# Side-chain substitutions in a minibinder against a cohesin domain-containing protein

The target is a cohesin domain-containing protein from Burkholderiales, or possibly one domain of it.

Target sequence: MPAAAPAPMPVAAPAAAVAAGGAASVAAAPRKLPLGVQGVAPAGVTVRVKGIELGGDATVLDVSISFANRITNSTMLALADTFLEDEGGARLHIKRPADNRDITIREGDTLDGQLVFLGSVAPTARKLRLVFNDGNEGDNIVAPGLVMELPLS

Starting binder sequence: NHYTTTIYDFKKYPEETKREVLQAMKEAGVSEEDRRIFEKIFDTLVKNGVYNDYEFKLGNFTFKVHDGMIEVIQHN

Predicted structure:
């Protein structure tokens, strides 16, 4: 729920009436939700997820990411599999930018921007797991593993 | 300024390189903790094919990765 936002709509508001009469299931306009979730990996990475846009073709996270550990000149947040996962195990994999495929962050820098995930989140999903570098430990300073829970409701 | 530089083809010989670098670090008095950190970094680089544009430092060693090689720079 955004602070000072326009009149609130229920986050889980049904795609109301648009489903009447069995019409083709064209989804409603993308839903934007503010978030205030922070995760920290021991390798020196802090991820703040500030918001999520739940679109039909893509799911977009607004993030602020910092890195510092004095050992490596950079770290890669998406070197291994990186995705959003719902309660049922469905995964939306990260869209790898052509100019920064592994989401590399230099020591001492902050990345403020967006992470894009391919596909749409099921309308019934109530939370998502954001998984960086699946299978890696959080103290892996090259490619730290990190799991964050993102509440959608 | 005293440096010793050894270059290893870790893309071609990953296990031999790991063994030799760990031994060199041990002989130089690098702590077990830092040697363990080196091993985790090195294994990640090999597993994911990171053969370029990476640098890290542990103890009195600097490591530079390029062209499937790892330069091991020991500051004496």
């Amino acid at each position: 729920m955004p602070a000072a936002a326009p009149a609130p709509m229920p986050v889980a508001a049904p795609a109301a009436a648009v489903a009447a009469g069995g019409a083709a299931s064209v989804a409603a306009a993308p839903r934007k939700l503010p978030l205030g979730v922070q995760g920290v990996a021991p390798a020196g990475v802090t991820v703040r997820v500030k918001g999520i846009e739940l679109g039909g073709d893509a799911t977009v996270l607004d993030v602020s990411i910092s890195f510092a550990n004095r050992i490596t000149n950079s770290t890669m947040l998406a070197l291994a599999d990186t995705f959003l996962e719902d309660e049922g195990g469905a995964r939306l994999h990260i869209k790898r930018p052509a100019d920064n495929r592994d989401i590399t962050i230099r020591e001492g820098d902050t990345l403020d921007g967006q992470l894009v995930f391919l596909g749409s989140v099921a309308p019934t999903a109530r939370k998502l797991r954001l998984v960086f570098n699946d299978g890696n430990e959080g103290d892996n300073i090259v490619a730290p593993g990190l799991v964050m829970e993102l509440p959608l409701s | 300024n005293h440096y010793t530089t050894t270059i290893y083809d870790f893309k071609k010989y990953p296990e031999e390189t790991k063994r030799e670098v760990l031994q060199a670090m041990k002989e130089a008095g690098v702590s077990e903790e830092d040697r363990r950190i080196f091993e985790k970094i090195f294994d990640t680089l090999v597993k994911n094919g990171v053969y370029n544009d990476y640098e890290f430092k542990l103890g009195n060693f600097t490591f530079k990765v390029h062209d499937g090689m790892i330069e091991v720079i020991q500051h004496n």

All the structures and binding effects described here are computed predictions, not measurements.

## 1. E55→R

Binder residue E55, on strand 2, hydrogen-bonds through its backbone to the target's N73 and also rests against it. For E55→R, the predicted direction of binding is downward, so the starting binder remains the parent sequence.

The design has no reliable bound pose, which leaves no new contacts to inspect. Arginine reverses the charge, but the old hydrogen bonds come from the backbone and do not explain the loss.

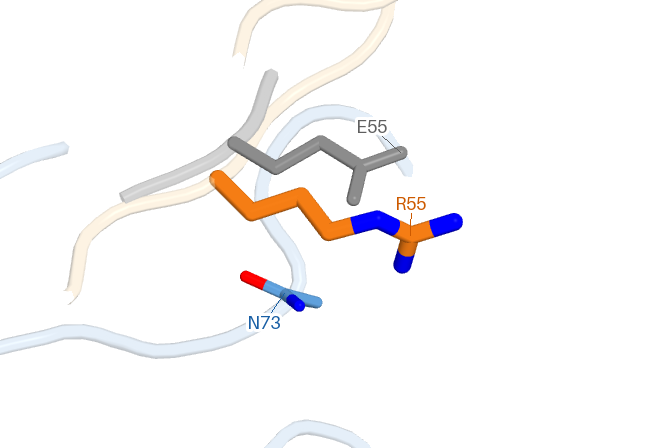
E55→R beside target N73, with the old side chain in gray, the new one in orange and the target residue in blue. Here and below, any dashes link polar atoms that lie close in one sampled model; the text follows the consensus of the predictions, so the two can differ.

## 2. L45→W

L45, on the binder's helix 2, touches target V142. In terms of binding, L45→W is predicted to make the binder inferior to the parent sequence, and it is dropped.

The binder can no longer be placed on the target with confidence. A plausible reason is that tryptophan's large, rigid ring system needs more room than the leucine leaves.

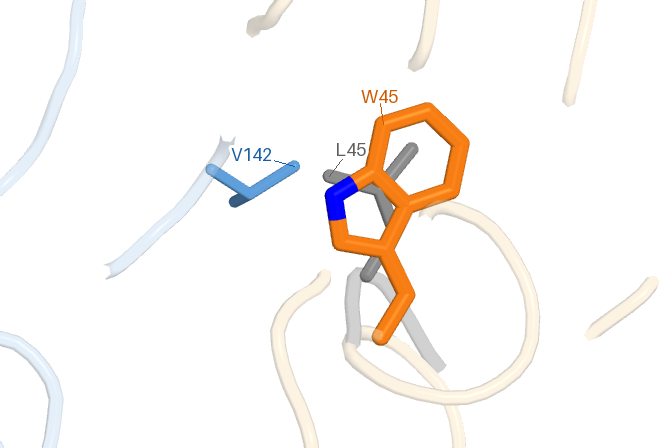
L45→W next to target V142.

## 3. L45→Y

The same leucine beside target V142 now becomes tyrosine. What happens to predicted binding is that it goes down, and the parent sequence is unchanged.

Again, no dependable pose emerges. Taken with the tryptophan result, this suggests that a bulky aromatic ring fits poorly at binder position 45.

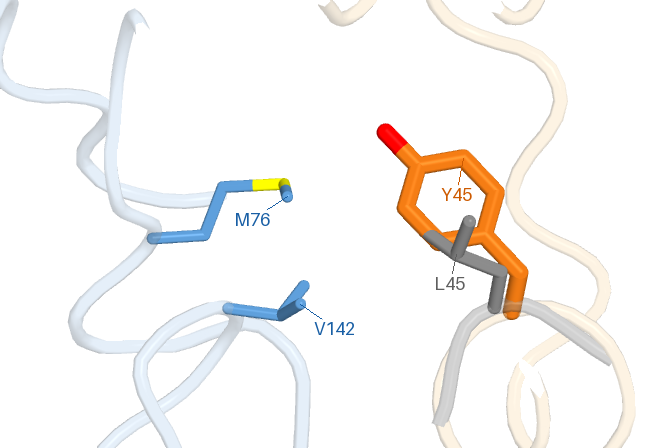
L45→Y laid onto the parent's pose, with target M76 and V142.

## 4. I41→F/E55→K

I41, on binder helix 2, lies against the hydrophobic target residues I141 and V142, while binder E55 pairs with target N73. Computed binding heads sharply downward with I41→F/E55→K, and neither substitution is kept.

The bound arrangement is uncertain. Phenylalanine may crowd the target loop, and lysine reverses a charge, but this design cannot separate their effects.

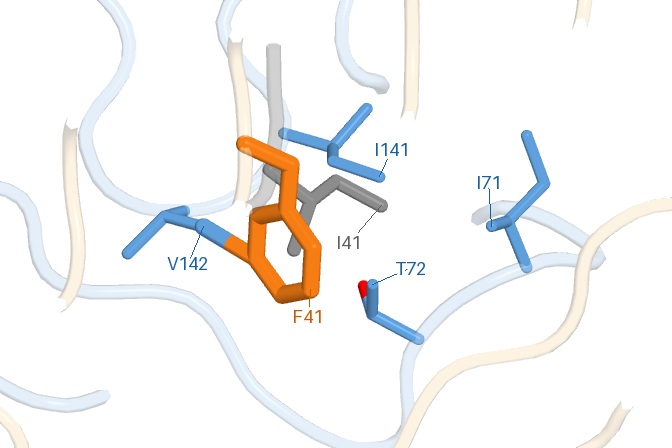
I41→F among target I71, T72, I141 and V142.

## 5. N48→Y

N48, on binder helix 2, is a small polar residue touching target L79. N48→Y is predicted to make the binder far superior to the parent sequence, and this design becomes the new parent.

Y48 lies against target L79 and A80 and hydrogen-bonds to target N136. Tyrosine probably suits this spot because its ring covers a nonpolar patch while its hydroxyl can reach a polar partner. The gain comes even though binder I41 loses touch with target I141.

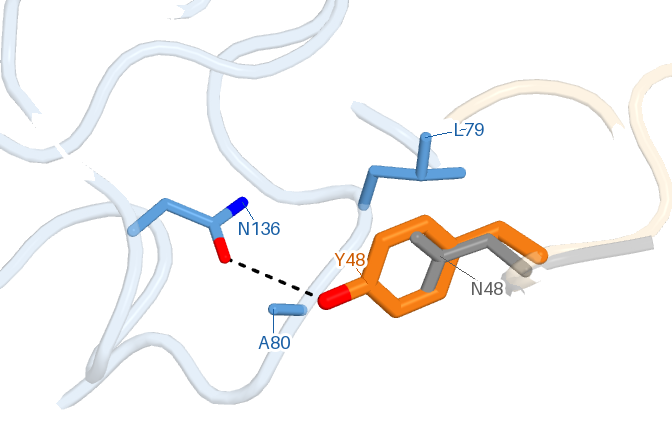
N48→Y with target L79, A80 and N136.

## 6. I41→K/F56→L

Binder I41 now touches target V142, and F56, on binder strand 2, rests on target I71 and T72. With I41→K/F56→L, predicted binding falls a long way, so both are discarded.

There is no trustworthy pose to read. Lysine would bring a charge to a hydrophobic contact, and leucine offers less surface than phenylalanine, so either or both could be responsible.

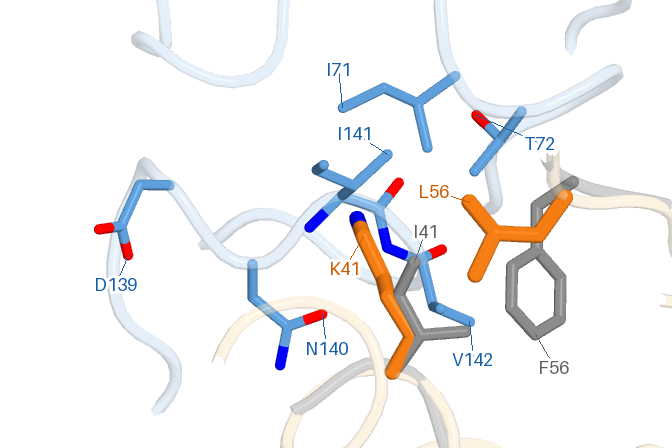
I41→K/F56→L laid onto the parent's pose, with target I71, T72 and D139 through V142.

## 7. L45→M/E55→T

In the parent, binder L45 meets target V142 and binder E55 meets target N73. The predicted change in binding for L45→M/E55→T is essentially none, and the parent sequence stays.

M45 makes no steady contact with the target, while T55 keeps the backbone hydrogen bonds and the packing with N73. Unless the two effects cancel, the leucine's contact is dispensable. Flexible methionine may fit where the aromatic rings do not.

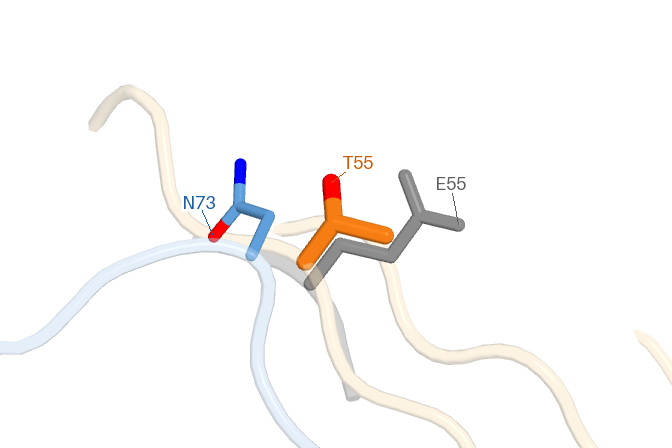
E55→T beside target N73.

## 8. Y48→H/E55→A

Binder Y48 covers target L79 and A80 and bonds to N136, and binder E55 lies along target N73. Y48→H/E55→A is expected to leave the binder far inferior to the parent sequence, so it is not carried forward.

H48 still touches L79 and A80 but loses the hydrogen bond, presumably because histidine is shorter. A55 keeps its backbone bonds but no longer packs against N73. Both losses may contribute.

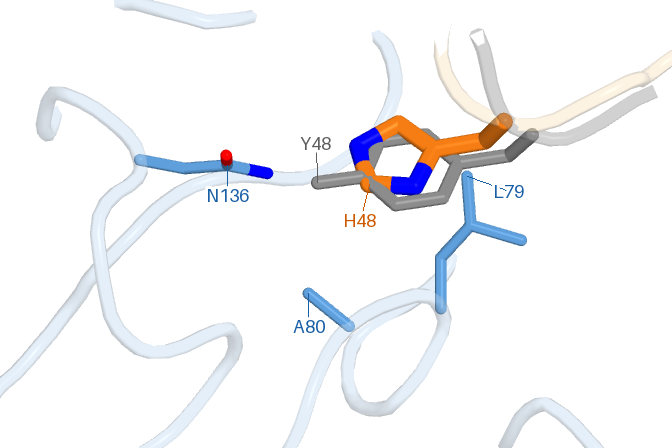
Y48→H with target L79, A80 and N136.

## 9. V21→T/V50→I

V21, on binder helix 1, has no steady target contact, whereas V50, in a binder loop, touches target M76 and L79. With V21→T/V50→I, modelled binding stays about where it is, and the parent is retained.

T21 remains out of the interface, and I50 touches the same residues as the valine. The extra carbon seems to add little to a hydrophobic contact that already exists.

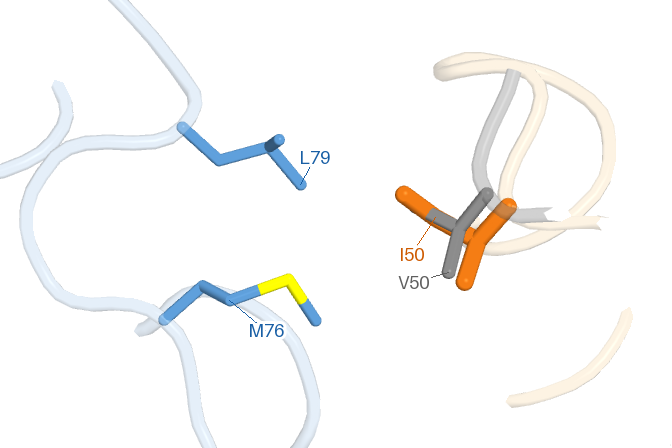
V50→I with target M76 and L79.

## 10. F56→L/L58→Y

Both residues sit on binder strand 2, F56 against target I71 and T72 and L58 against I71. The predicted direction for F56→L/L58→Y is steeply downward, and the parent sequence stands.

The new side chains keep the same partners, but binder Y54 loses its hydrogen bond to the backbone of target S74. Changing the shapes around I71 may disturb how the strand sits. F56→L also appears in design 6, which makes it a suspect, though neither design isolates it.

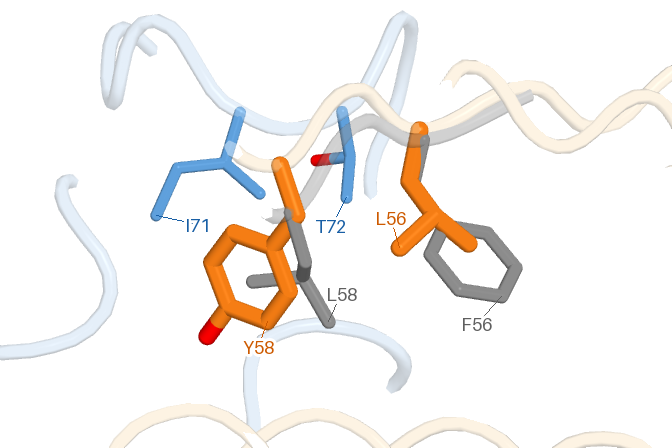
F56→L/L58→Y with target I71 and T72.

## 11. E55→K

Binder E55, the partner of target N73, becomes lysine, this time with no accompanying substitution. In terms of predicted binding, E55→K puts the binder on par with the parent sequence, and it is not adopted.

K55 preserves the backbone bonds and the packing with N73, so a negative charge appears unnecessary here. That points toward I41→F as the problem in design 4, although that design lacks Y48. The different parent might also explain why arginine is costly in design 1 while lysine is tolerated now.

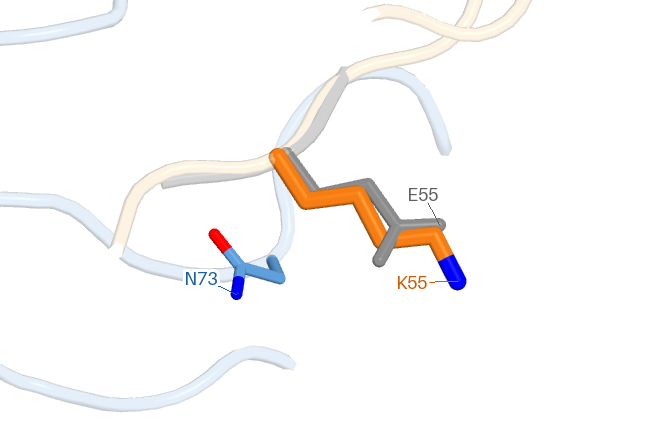
E55→K beside target N73.

## 12. R36→K/G59→A

Neither R36, on binder helix 2, nor G59, in a binder loop, touches the target consistently. Computed binding stays put with R36→K/G59→A, and so does the parent sequence.

K36 and A59 make no steady target contacts either. These modest changes outside the interface probably leave the binding surface as it is.

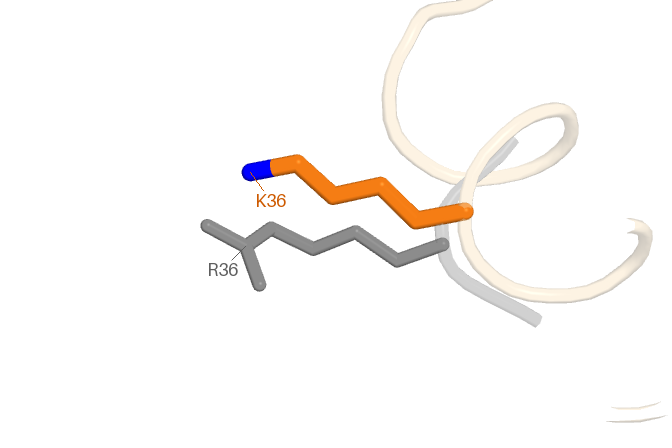
R36→K, with no target residue near enough to draw.

## 13. Y48→G/E55→P

Binder Y48 engages target L79, A80 and N136, and binder E55 pairs backbone to backbone with target N73. For Y48→G/E55→P, predicted binding moves far downward, and the design is set aside.

The binder shifts on the target. G48 only grazes L79, P55 makes a backbone hydrogen bond to target T72 in place of N73, and binder V50 loses target M76 and L79. Glycine has no side chain to cover the patch, and proline lacks the backbone NH used in strand pairing, so both substitutions plausibly do harm.

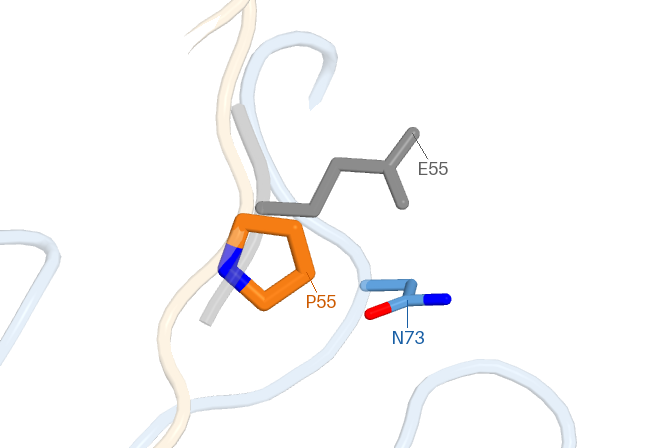
E55→P beside target N73.

## 14. F56→E

Binder F56 rests its ring on target I71 and T72. F56→E is predicted to make the binder much weaker than the parent sequence, so phenylalanine stays.

E56 touches target T72 and N73 and hydrogen-bonds to the backbone of N73 and S74, but it leaves I71. Binder I41 regains target I141, while binder L45, V50 and Y54 lose target V142, M76 and T72, respectively. The new hydrogen bonds probably cannot repay the lost hydrophobic packing and the cost of stripping water from a carboxylate.

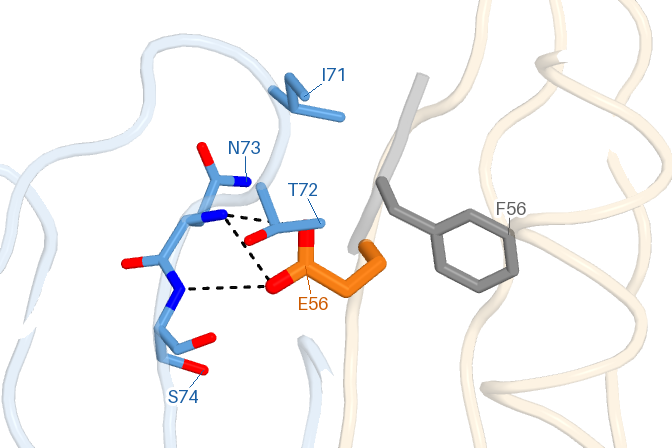
F56→E with target I71, T72, N73 and S74.

## 15. E55→M/K57→R

On binder strand 2, E55 and K57 pair with the backbones of target N73 and I71, respectively. With E55→M/K57→R, predicted binding goes up, and this design becomes the parent sequence.

M55 and R57 keep the same contacts as the residues they replace, so the contacts do not explain the gain. Methionine might pack better against N73, or the pair might steady the strand, but neither substitution can be credited alone.

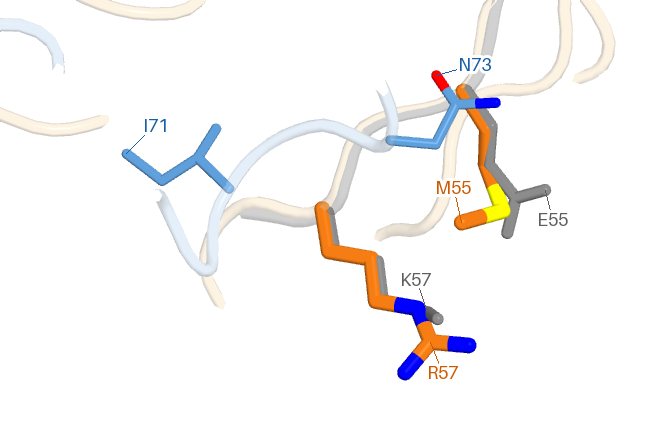
E55→M/K57→R with target I71 and N73.

## 16. K40→V/Y54→A

K40, on binder helix 2, forms salt bridges with target E137 and D139. Y54, on binder strand 2, nestles against target T72, S74, M76 and V142 and hydrogen-bonds to the S74 backbone. Predicted binding turns sharply downward with K40→V/Y54→A, and the parent is kept.

No convincing pose remains. Valine cannot form salt bridges, and alanine has neither the ring nor the hydroxyl of tyrosine. Either loss could matter, and their shares are unknown.

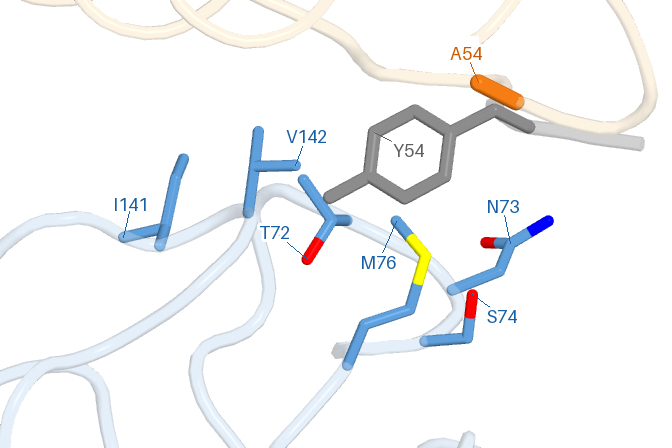
Y54→A with target T72, N73, S74, M76, I141 and V142.

## The final design and what the target wants

The best design overall is design 15, which carries N48→Y/E55→M/K57→R and is predicted to bind far better than the starting binder.

Final sequence: NHYTTTIYDFKKYPEETKREVLQAMKEAGVSEEDRRIFEKIFDTLVKYGVYNDYMFRLGNFTFKVHDGMIEVIQHN

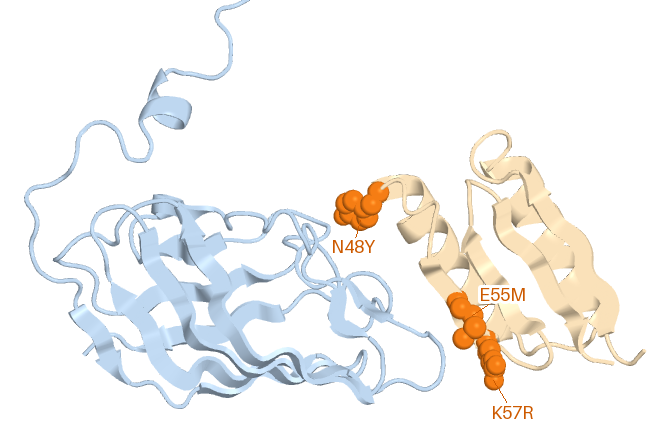
The final complex, with the target in pale blue, the binder in pale orange and the side chains that differ from the start as orange spheres.

The predictions most clearly favor tyrosine at binder position 48, where it covers target L79 and A80 and reaches N136. They also favor a strand whose backbone at positions 55 and 57 pairs with target N73 and I71, with hydrophobic F56 and L58 against I71. With Y48 present, position 55 accepts glutamate, threonine or lysine, and methionine together with R57 does best.

Around target V142, the favored design keeps aliphatic I41 and L45, along with T44, which hydrogen-bonds to target N140. Valine or isoleucine serves at binder position 50, against target M76 and L79. Binder Y54 spans target T72, M76 and V142, and a positive K40 meets target E137 and D139, though these two binder residues are only tested together. The final model also has binder I37 on target I71 and binder D53 in a salt bridge with target R106, both untested.

The predictions argue against bulky aromatics at binder position 45, glutamate at 56 and, in the starting sequence, arginine at 55. On the less direct evidence of paired substitutions, they also disfavor phenylalanine or lysine at 41, histidine or glycine at 48, proline at 55, leucine at 56 with tyrosine at 58, and removing K40 and Y54 together.